Engineer: This site on a bacterial DNA-binding protein mixes aromatic rings with charged side chains, so a binder has to cover greasy surface without leaving charges buried and unpaired. We start from a 70-residue minibinder.

Target: MPQSKILVDTNAYLRLAKTISPLLFVPFGDNEYCLYILPELNDELGTRKLQSKFPWVDDEEFSENRKHFPQIGRKQKKSIQQTFEYVWDHVQTELPGPSRVDTWYIAYALELGVPVVTDDQDMTKLAIAFEARVMPTLELLKIMLDCGHTDMLTINGLIEYWKYFSDMPANFKADYQRLFGDQ

Starting binder: MRRFKNRFVEKYLEGEISREEYEREVQYIVAYLDLSPIAELLKEVRSGKMSEEEFFEELMKLYREEKRRR

A model of the two together, with the target as the first chain:
């Protein structure tokens, strides 16, 4: 049984999946971590804007890797839908900013009892409001590193890529110092 | 008289192509390649040790070699 499921949001997926491939549905570490994206993410990935910036997204290797998601029973699916509606009402009335996809991530995270990887401030604020667990992309990379699932050569390459394309995760400097020291 | 070997990067350096358009082409090329072979090039161009023109030419060499291999 996969025991430590982690949901990865759109931007974290796009920042990691080309380089750490296959990214999703690969168990790693003693806690058997396993990464997933939501089915609802496919709507965001299908936009022409994302396809022009990330042409690899539609390659079969990556599109097939995204199809893996845990089996969810009818009762739990109903609970997730109800949680989504509750959280979405809060977004629309109290905490504008998060998208419908962000809200689905929070609903799944709450009902499945699993964390979400995100660097988005709006999703983080929503997660805090509902006590869902979140972590930044660099923290996921630290977990992978500590498990031997990746290495510092790969991580440094990712950082150089992000720097060149001005695609650094939010809070990069503080998170990097906290997680990786004085590098 | 020009040292540029590639008309595309020359147009960028002369201001005929926007930075966004240039970056999109670079992303397209890099997406075809694995990150490991290009990581040092990315570091060198970012630090200024390598010019953008030299960087683009090195990317094109890797791209053509990889395309021939595949």
């Amino acid at each position: 049984m996969p025991q430590s499921k982690i949901l990865v949001d759109t931007n974290a997926y796009l920042r990691l999946a080309k380089t750490i491939s296959p990214l999703l549905f690969v168990p790693f570490g003693d806690n058997e971590y396993c990464l997933y994206i939501l089915p609802e993410l496919n709507d965001e990935l299908g936009t022409r804007k994302l396809q022009s910036k990330f042409p690899w997204v539609d390659d079969e290797e990556f599109s097939e890797n995204r199809k893996h998601f845990p089996q969810i029973g009818r009762k739990q699916k109903k609970s997730i839908q109800q949680t989504f509606e509750y959280v979405w009402d809060h977004v629309q009335t109290e905490l504008p900013g998060p998208s419908r996809v962000d809200t689905w991530y929070i609903a799944y995270a709450l009902e499945l009892g699993v964390p979400v990887v995100t660097d988005d401030q709006d999703m983080t604020k929503l997660a805090i409001a509902f006590e869902a667990r979140v972590m930044p992309t660099l923290e996921l990379l630290k977990i992978m590193l500590d498990c031997g699932h990746t290495d510092m050569l790969t991580i440094n390459g990712l950082i150089e890529y992000w720097k060149y394309f001005s695609d650094m995760p939010a809070n990069f400097k503080a998170d990097y110092q906290r997680l990786f020291g004085d590098q | 008289m020009r040292r540029f070997k590639n008309r595309f990067v020359e147009k960028y350096l002369e201001g005929e192509i926007s930075r966004e358009e240039y970056e999109r082409e670079v992303q397209y090329i890099v997406a075809y390649l694995d990150l490991s072979p290009i990581a040092e090039l990315l570091k060198e161009v970012r630090s200024g040790k390598m010019s953008e023109e030299e960087f683009f030419e090195e990317l094109m060499k890797l791209y053509r070699e990889e395309k021939r291999r595949r």

Analyst: Every structure and binding outcome here comes from computation, and none is measured. Each design is compared with the baseline, the best one so far.

Engineer: Is the E23F variant predicted to be the better binder?

Analyst: No, it is predicted far worse. Binder Glu23, in helix 2, rests against target Phe165, but with phenylalanine there the complex cannot be modelled reliably. Pairing two rings sounds attractive, yet the bulkier side chain may not fit.

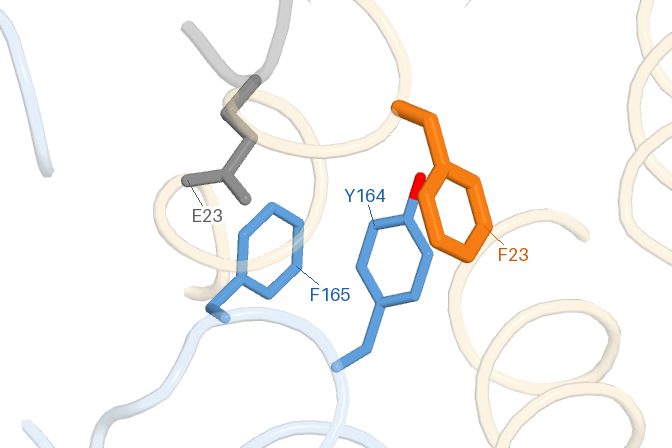
E23F is overlaid on the earlier pose beside target Tyr164 and Phe165, with the old side chain gray, the new one orange and target residues blue. The close-ups each come from a single predicted structure, whose polar contacts are dashed; a bond that most other predictions lack is treated as absent in the text.

Engineer: What does S36A do to affinity?

Analyst: It raises predicted affinity, and this design becomes the baseline. Neither serine nor alanine at this helix 3 position makes a steady target contact, though binder Gln27 gains a hydrogen bond to target Tyr161. Alanine favors helices, so the benefit may be indirect.

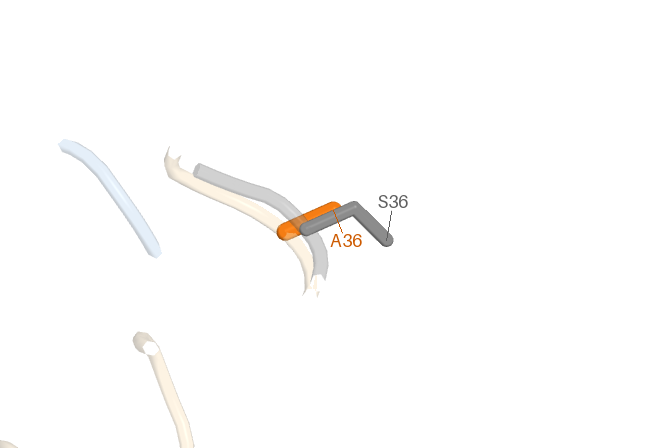
S36A is shown with no target residue near enough to draw.

Engineer: What happens when A39E is introduced?

Analyst: Predicted affinity falls sharply. Binder Ala39, in helix 3, just grazes target Gly157 and Glu160, while glutamate presses against Gly157. It probably crowds a tight space and brings negative charge too near Glu160.

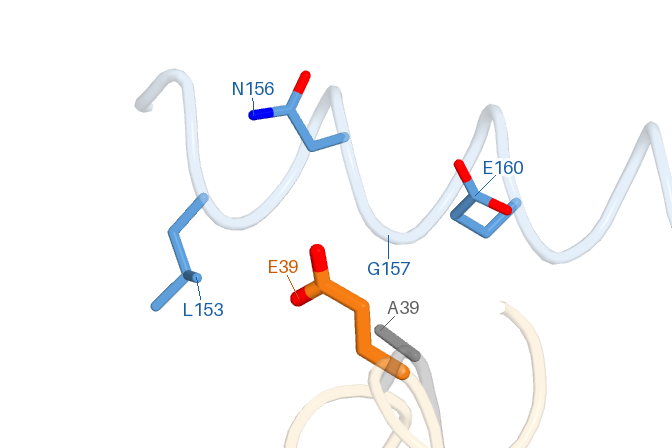
A39E is shown with target Leu153, Asn156, Gly157 and Glu160.

Engineer: Which way does binding move with L35S?

Analyst: Steeply downward, in the prediction. Binder Leu35, in helix 3, nestles among target Thr19, Gly157, Leu158 and Tyr161. Serine yields no dependable bound structure, likely because a small polar group cannot fill that largely nonpolar hollow.

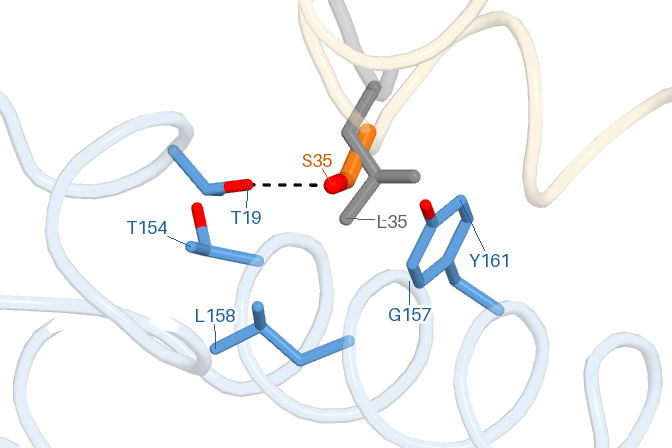
L35S is shown with target Thr19, Thr154, Gly157, Leu158 and Tyr161.

Engineer: True or false: E23Q would cost some binding.

Analyst: False; predicted binding is about the same. In this baseline, binder Glu23 only brushes target Tyr164 and Phe165. Glutamine lies against Phe165 and donates a hydrogen bond to the Tyr164 backbone. A polar residue of similar size seems tolerated, but the added bond brings no clear gain, so Glu23 stays.

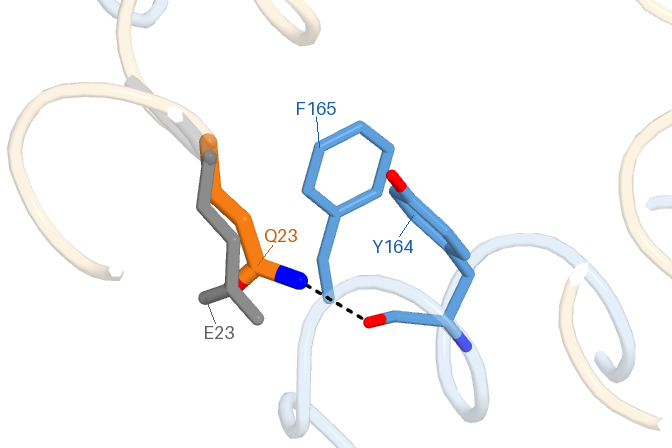
E23Q is shown with target Tyr164 and Phe165.

Engineer: Is E52L predicted to bind better?

Analyst: No, predicted worse. Binder Glu52, in helix 4, hydrogen-bonds to target Tyr164. Leucine's side chain cannot make that bond and hardly reaches the tyrosine, which plausibly explains the loss.

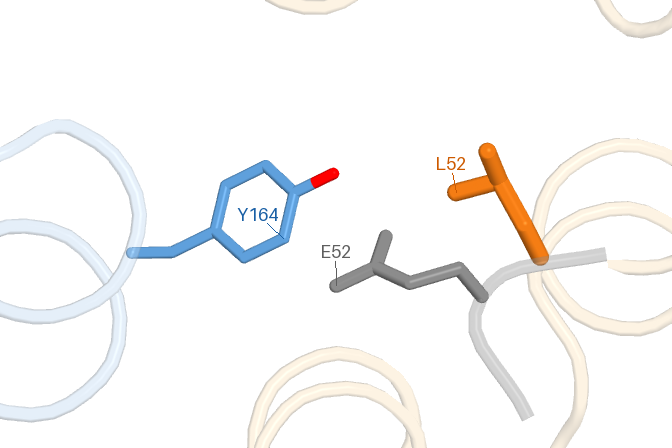
E52L is shown with target Tyr164.

Engineer: What does V45K do to affinity?

Analyst: It reduces computed affinity. Binder Val45, in helix 3, sits against target Tyr164, whereas lysine only skims it. A compact nonpolar group probably supports the ring better than a flexible charged chain.

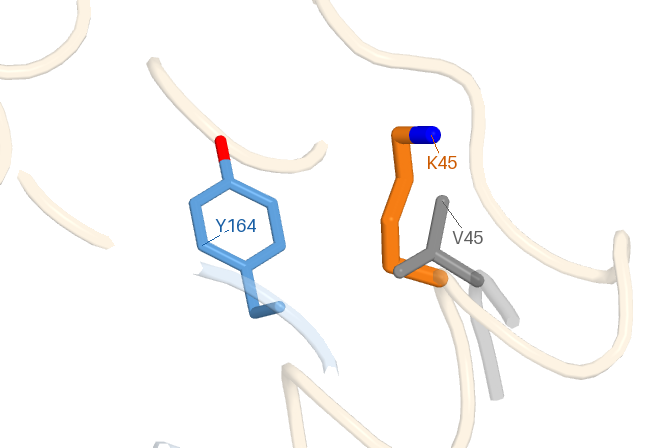
V45K is shown with target Tyr164.

Engineer: What happens with E52F?

Analyst: Predicted affinity drops a long way. Where binder Glu52 offers target Tyr164 a hydrogen bond, phenylalanine gives no trustworthy complex. Taken with leucine, this suggests the position needs a polar partner for the tyrosine's hydroxyl.

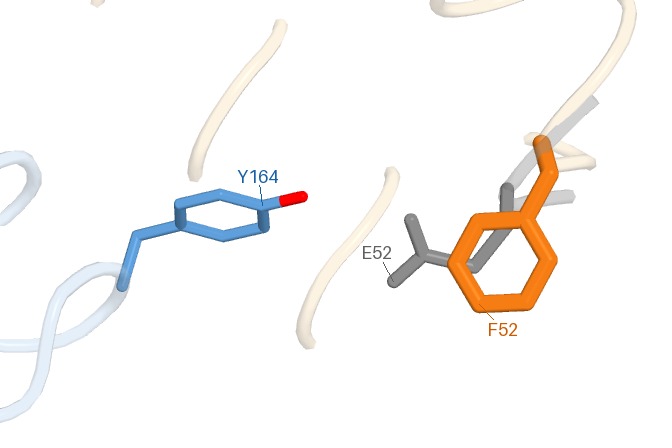
E52F is shown with target Tyr164.

Engineer: In which direction does R46Y shift binding?

Analyst: Downward; modelled binding deteriorates greatly. Binder Arg46, in helix 3, forms a salt bridge with target Glu160 and lies against Lys163, despite their shared positive charge. With tyrosine, the binder's placement becomes uncertain. The bridge may be worth more than any relief from repulsion.

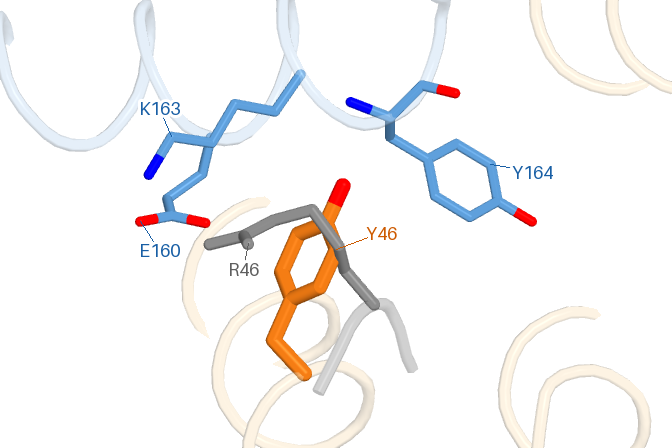
R46Y is shown with target Glu160, Lys163 and Tyr164.

Engineer: True or false: A31S would cost some binding.

Analyst: False; predicted binding is roughly retained, and the baseline keeps alanine. Binder Ala31, in helix 2, touches target Trp56, while Ser31 makes a backbone hydrogen bond to target Lys18. That bond needs no particular side chain, and serine is probably small enough to fit.

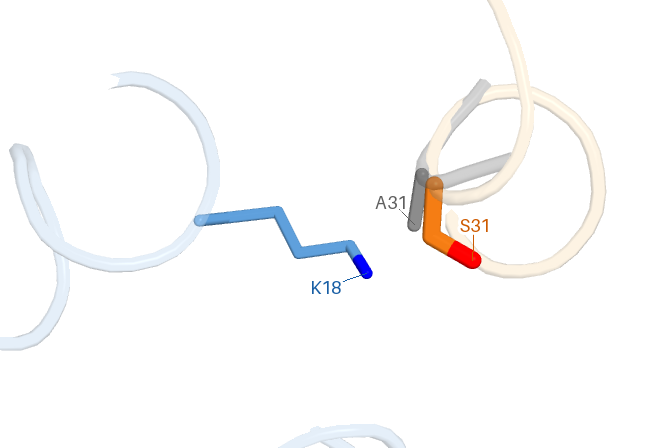
A31S is shown with target Lys18, the old binder overlaid on the new pose.

Engineer: Is Q27D predicted to be the better binder?

Analyst: Yes, predicted better, and it joins S36A in the baseline. Binder Gln27, in helix 2, hydrogen-bonds to target Tyr161 and touches Phe165. Aspartate gives up Phe165 but keeps the Tyr161 bond, adds one to target Trp56, and settles against Lys18 in a salt bridge. Its short, negative side chain appears well matched to these donors and the lysine's charge.

Nearby, binder Tyr22 gains a hydrogen bond to target Tyr164, while binder Arg24 and Tyr28 meet target Lys53 and Trp56, respectively.

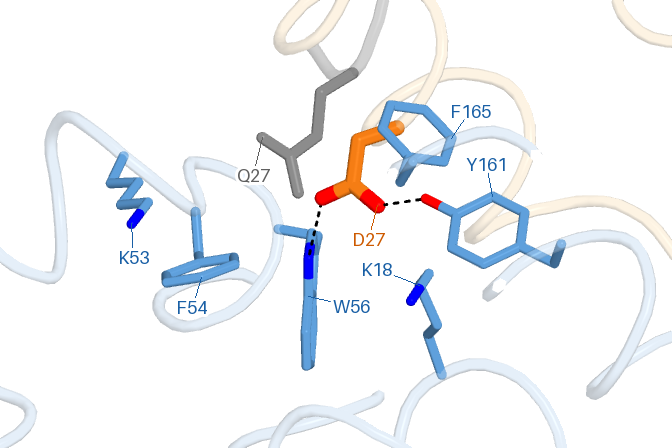
Q27D is shown with target Lys18, Lys53, Phe54, Trp56, Tyr161 and Phe165.

Engineer: What does A31L do to affinity?

Analyst: It greatly reduces predicted affinity. Binder Ala31 now tucks against target Lys18, Trp56 and Phe62, and leucine loses Trp56. Binder Leu35 picks up target Thr154 but leaves Tyr161, while binder Tyr32 and Arg46 lose their packing against target Phe62 and Tyr164, respectively. The extra bulk seems to lever neighboring contacts apart.

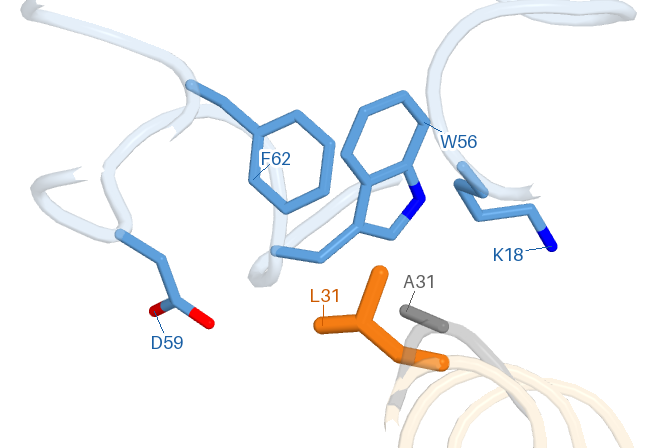
A31L is shown with target Lys18, Trp56, Asp59 and Phe62.

Engineer: What happens when L42R goes in?

Analyst: Expected affinity falls heavily. Binder Leu42, in helix 3, fits against target Glu160, Tyr161 and Tyr164, and arginine leaves no convincing bound arrangement. Although Glu160 offers an opposite charge, putting a long charged group against those rings probably costs too much.

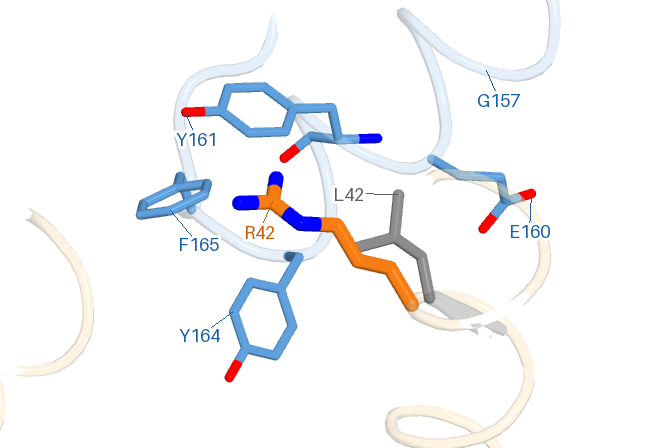
L42R is overlaid on the earlier pose beside target Gly157, Glu160, Tyr161, Tyr164 and Phe165.

Engineer: Which way does Y22W move binding?

Analyst: Far downward, as modelled. Binder Tyr22, in helix 2, hydrogen-bonds to target Tyr164, and the tryptophan design cannot be placed with confidence. Tryptophan is larger and lacks the hydroxyl; either difference could matter.

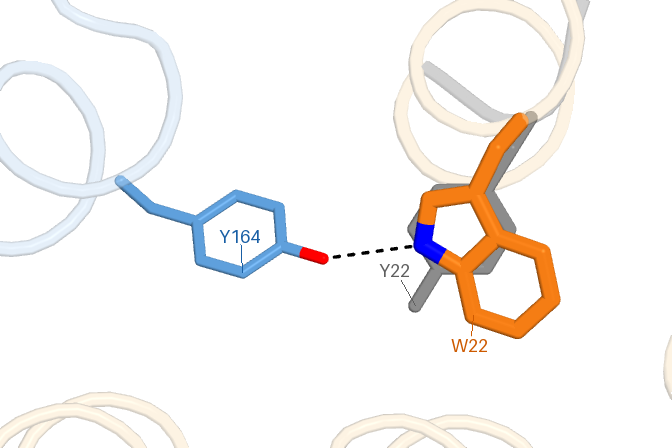
Y22W is shown with target Tyr164.

Engineer: True or false: L35H would cost some binding.

Analyst: True, and the predicted loss is large. Binder Leu35 fills the space by target Thr19, Gly157, Leu158 and Tyr161, while histidine produces no reliable complex. It has more bulk than serine but is also polar, suggesting that this hollow needs hydrocarbon.

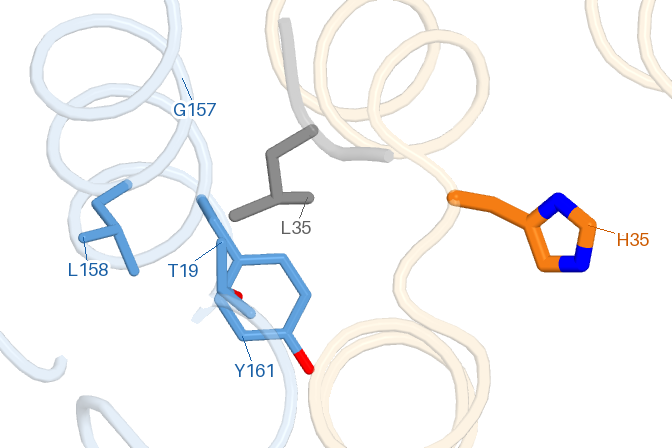
L35H is overlaid on the earlier pose beside target Thr19, Gly157, Leu158 and Tyr161.

Engineer: Is R19Y predicted to bind better?

Analyst: No, predicted comparable, so binder Arg19 stays. Arginine and tyrosine alike make only glancing contact with target Tyr164 from helix 2, so this position probably contributes little.

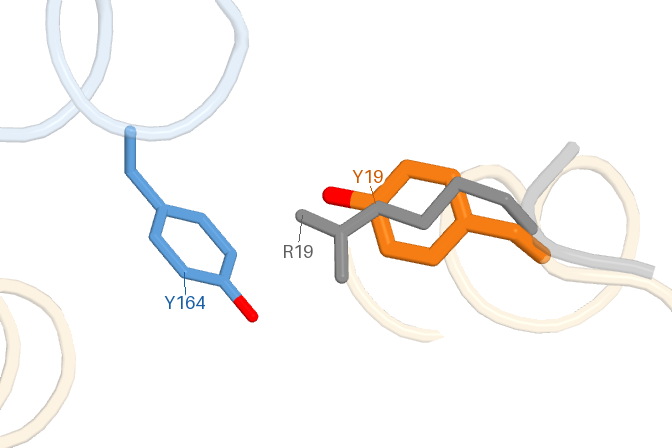
R19Y is shown with target Tyr164.

Engineer: What does L35I do to affinity?

Analyst: It raises predicted affinity and enters the baseline. Binder Ile35 keeps leucine's contacts with target Thr19, Gly157 and Tyr161, and trades Leu158 for Thr154. Binder Ala39 now settles onto target Gly157 and Glu160. In exchange, packing is lost between binder Leu42 and target Glu160, and between binder Val45 and Arg46 and target Tyr164. Isoleucine is also nonpolar but branches nearer the backbone, which may seat helix 3 more favorably.

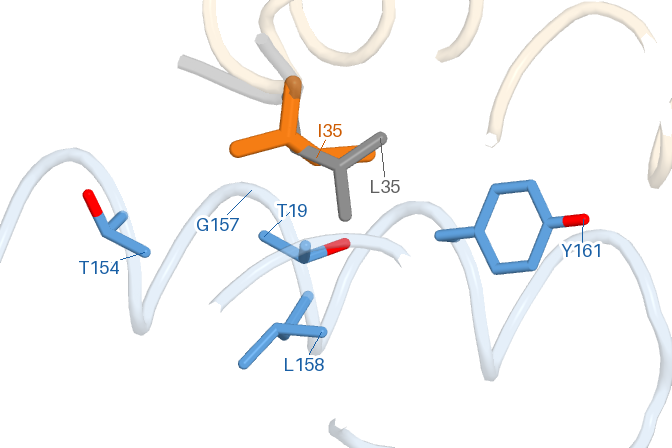
L35I is shown with target Thr19, Thr154, Gly157, Leu158 and Tyr161.

Engineer: What happens with L13A?

Analyst: Computed affinity holds about steady, and binder Leu13 stays. Neither residue at this helix 1 position touches the target consistently. Binder Tyr32 gains contact with target Glu61, without evident benefit.

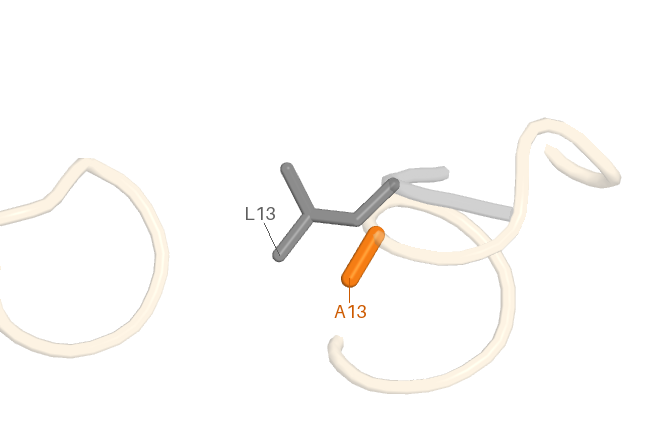
L13A is shown with no target residue near enough to draw.

Engineer: Which design is best overall?

Analyst: Q27D+L35I+S36A, which is predicted to bind far better than the start and has a confidently modelled interface.

Its sequence: MRRFKNRFVEKYLEGEISREEYEREVDYIVAYLDIAPIAELLKEVRSGKMSEEEFFEELMKLYREEKRRR

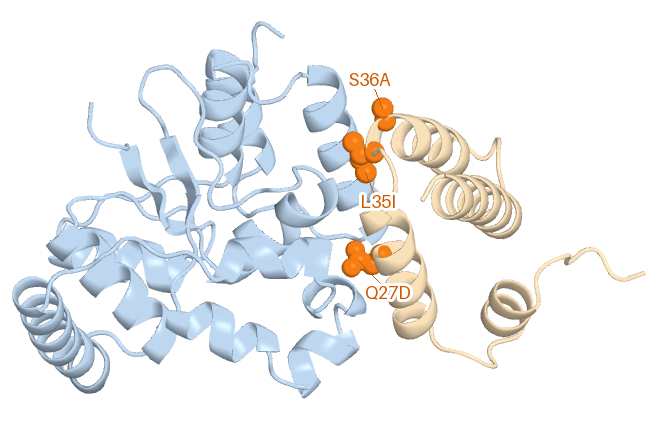
The final complex shows the target in pale blue and the binder in pale orange, with the Q27D+L35I+S36A side chains as orange spheres.

Engineer: What does this target want from a binder?

Analyst: The predictions favor an interface built mainly from helices 2 and 3, with nonpolar residues at binder positions 35 and 42 against target Tyr161 and its neighbors. Isoleucine does best of those tried at 35, and leucine suits 42. Where the chains approach closely, small residues are favored: alanine or serine at 31 and alanine at 39. Alanine is also preferred at 36, which touches target Leu153 in the final model, and valine over lysine at 45.

Around that packing, the predictions favor matched polar partners. Binder Asp27 engages target Lys18, Trp56 and Tyr161, binder Arg46 pairs with target Glu160, and binder Tyr22 and Glu52 hydrogen-bond to target Tyr164. They argue against polar or charged groups at 35 and 42, added bulk at 23, 31 and 39, and trading those polar partners for greasy or aromatic replacements, however many rings the target presents.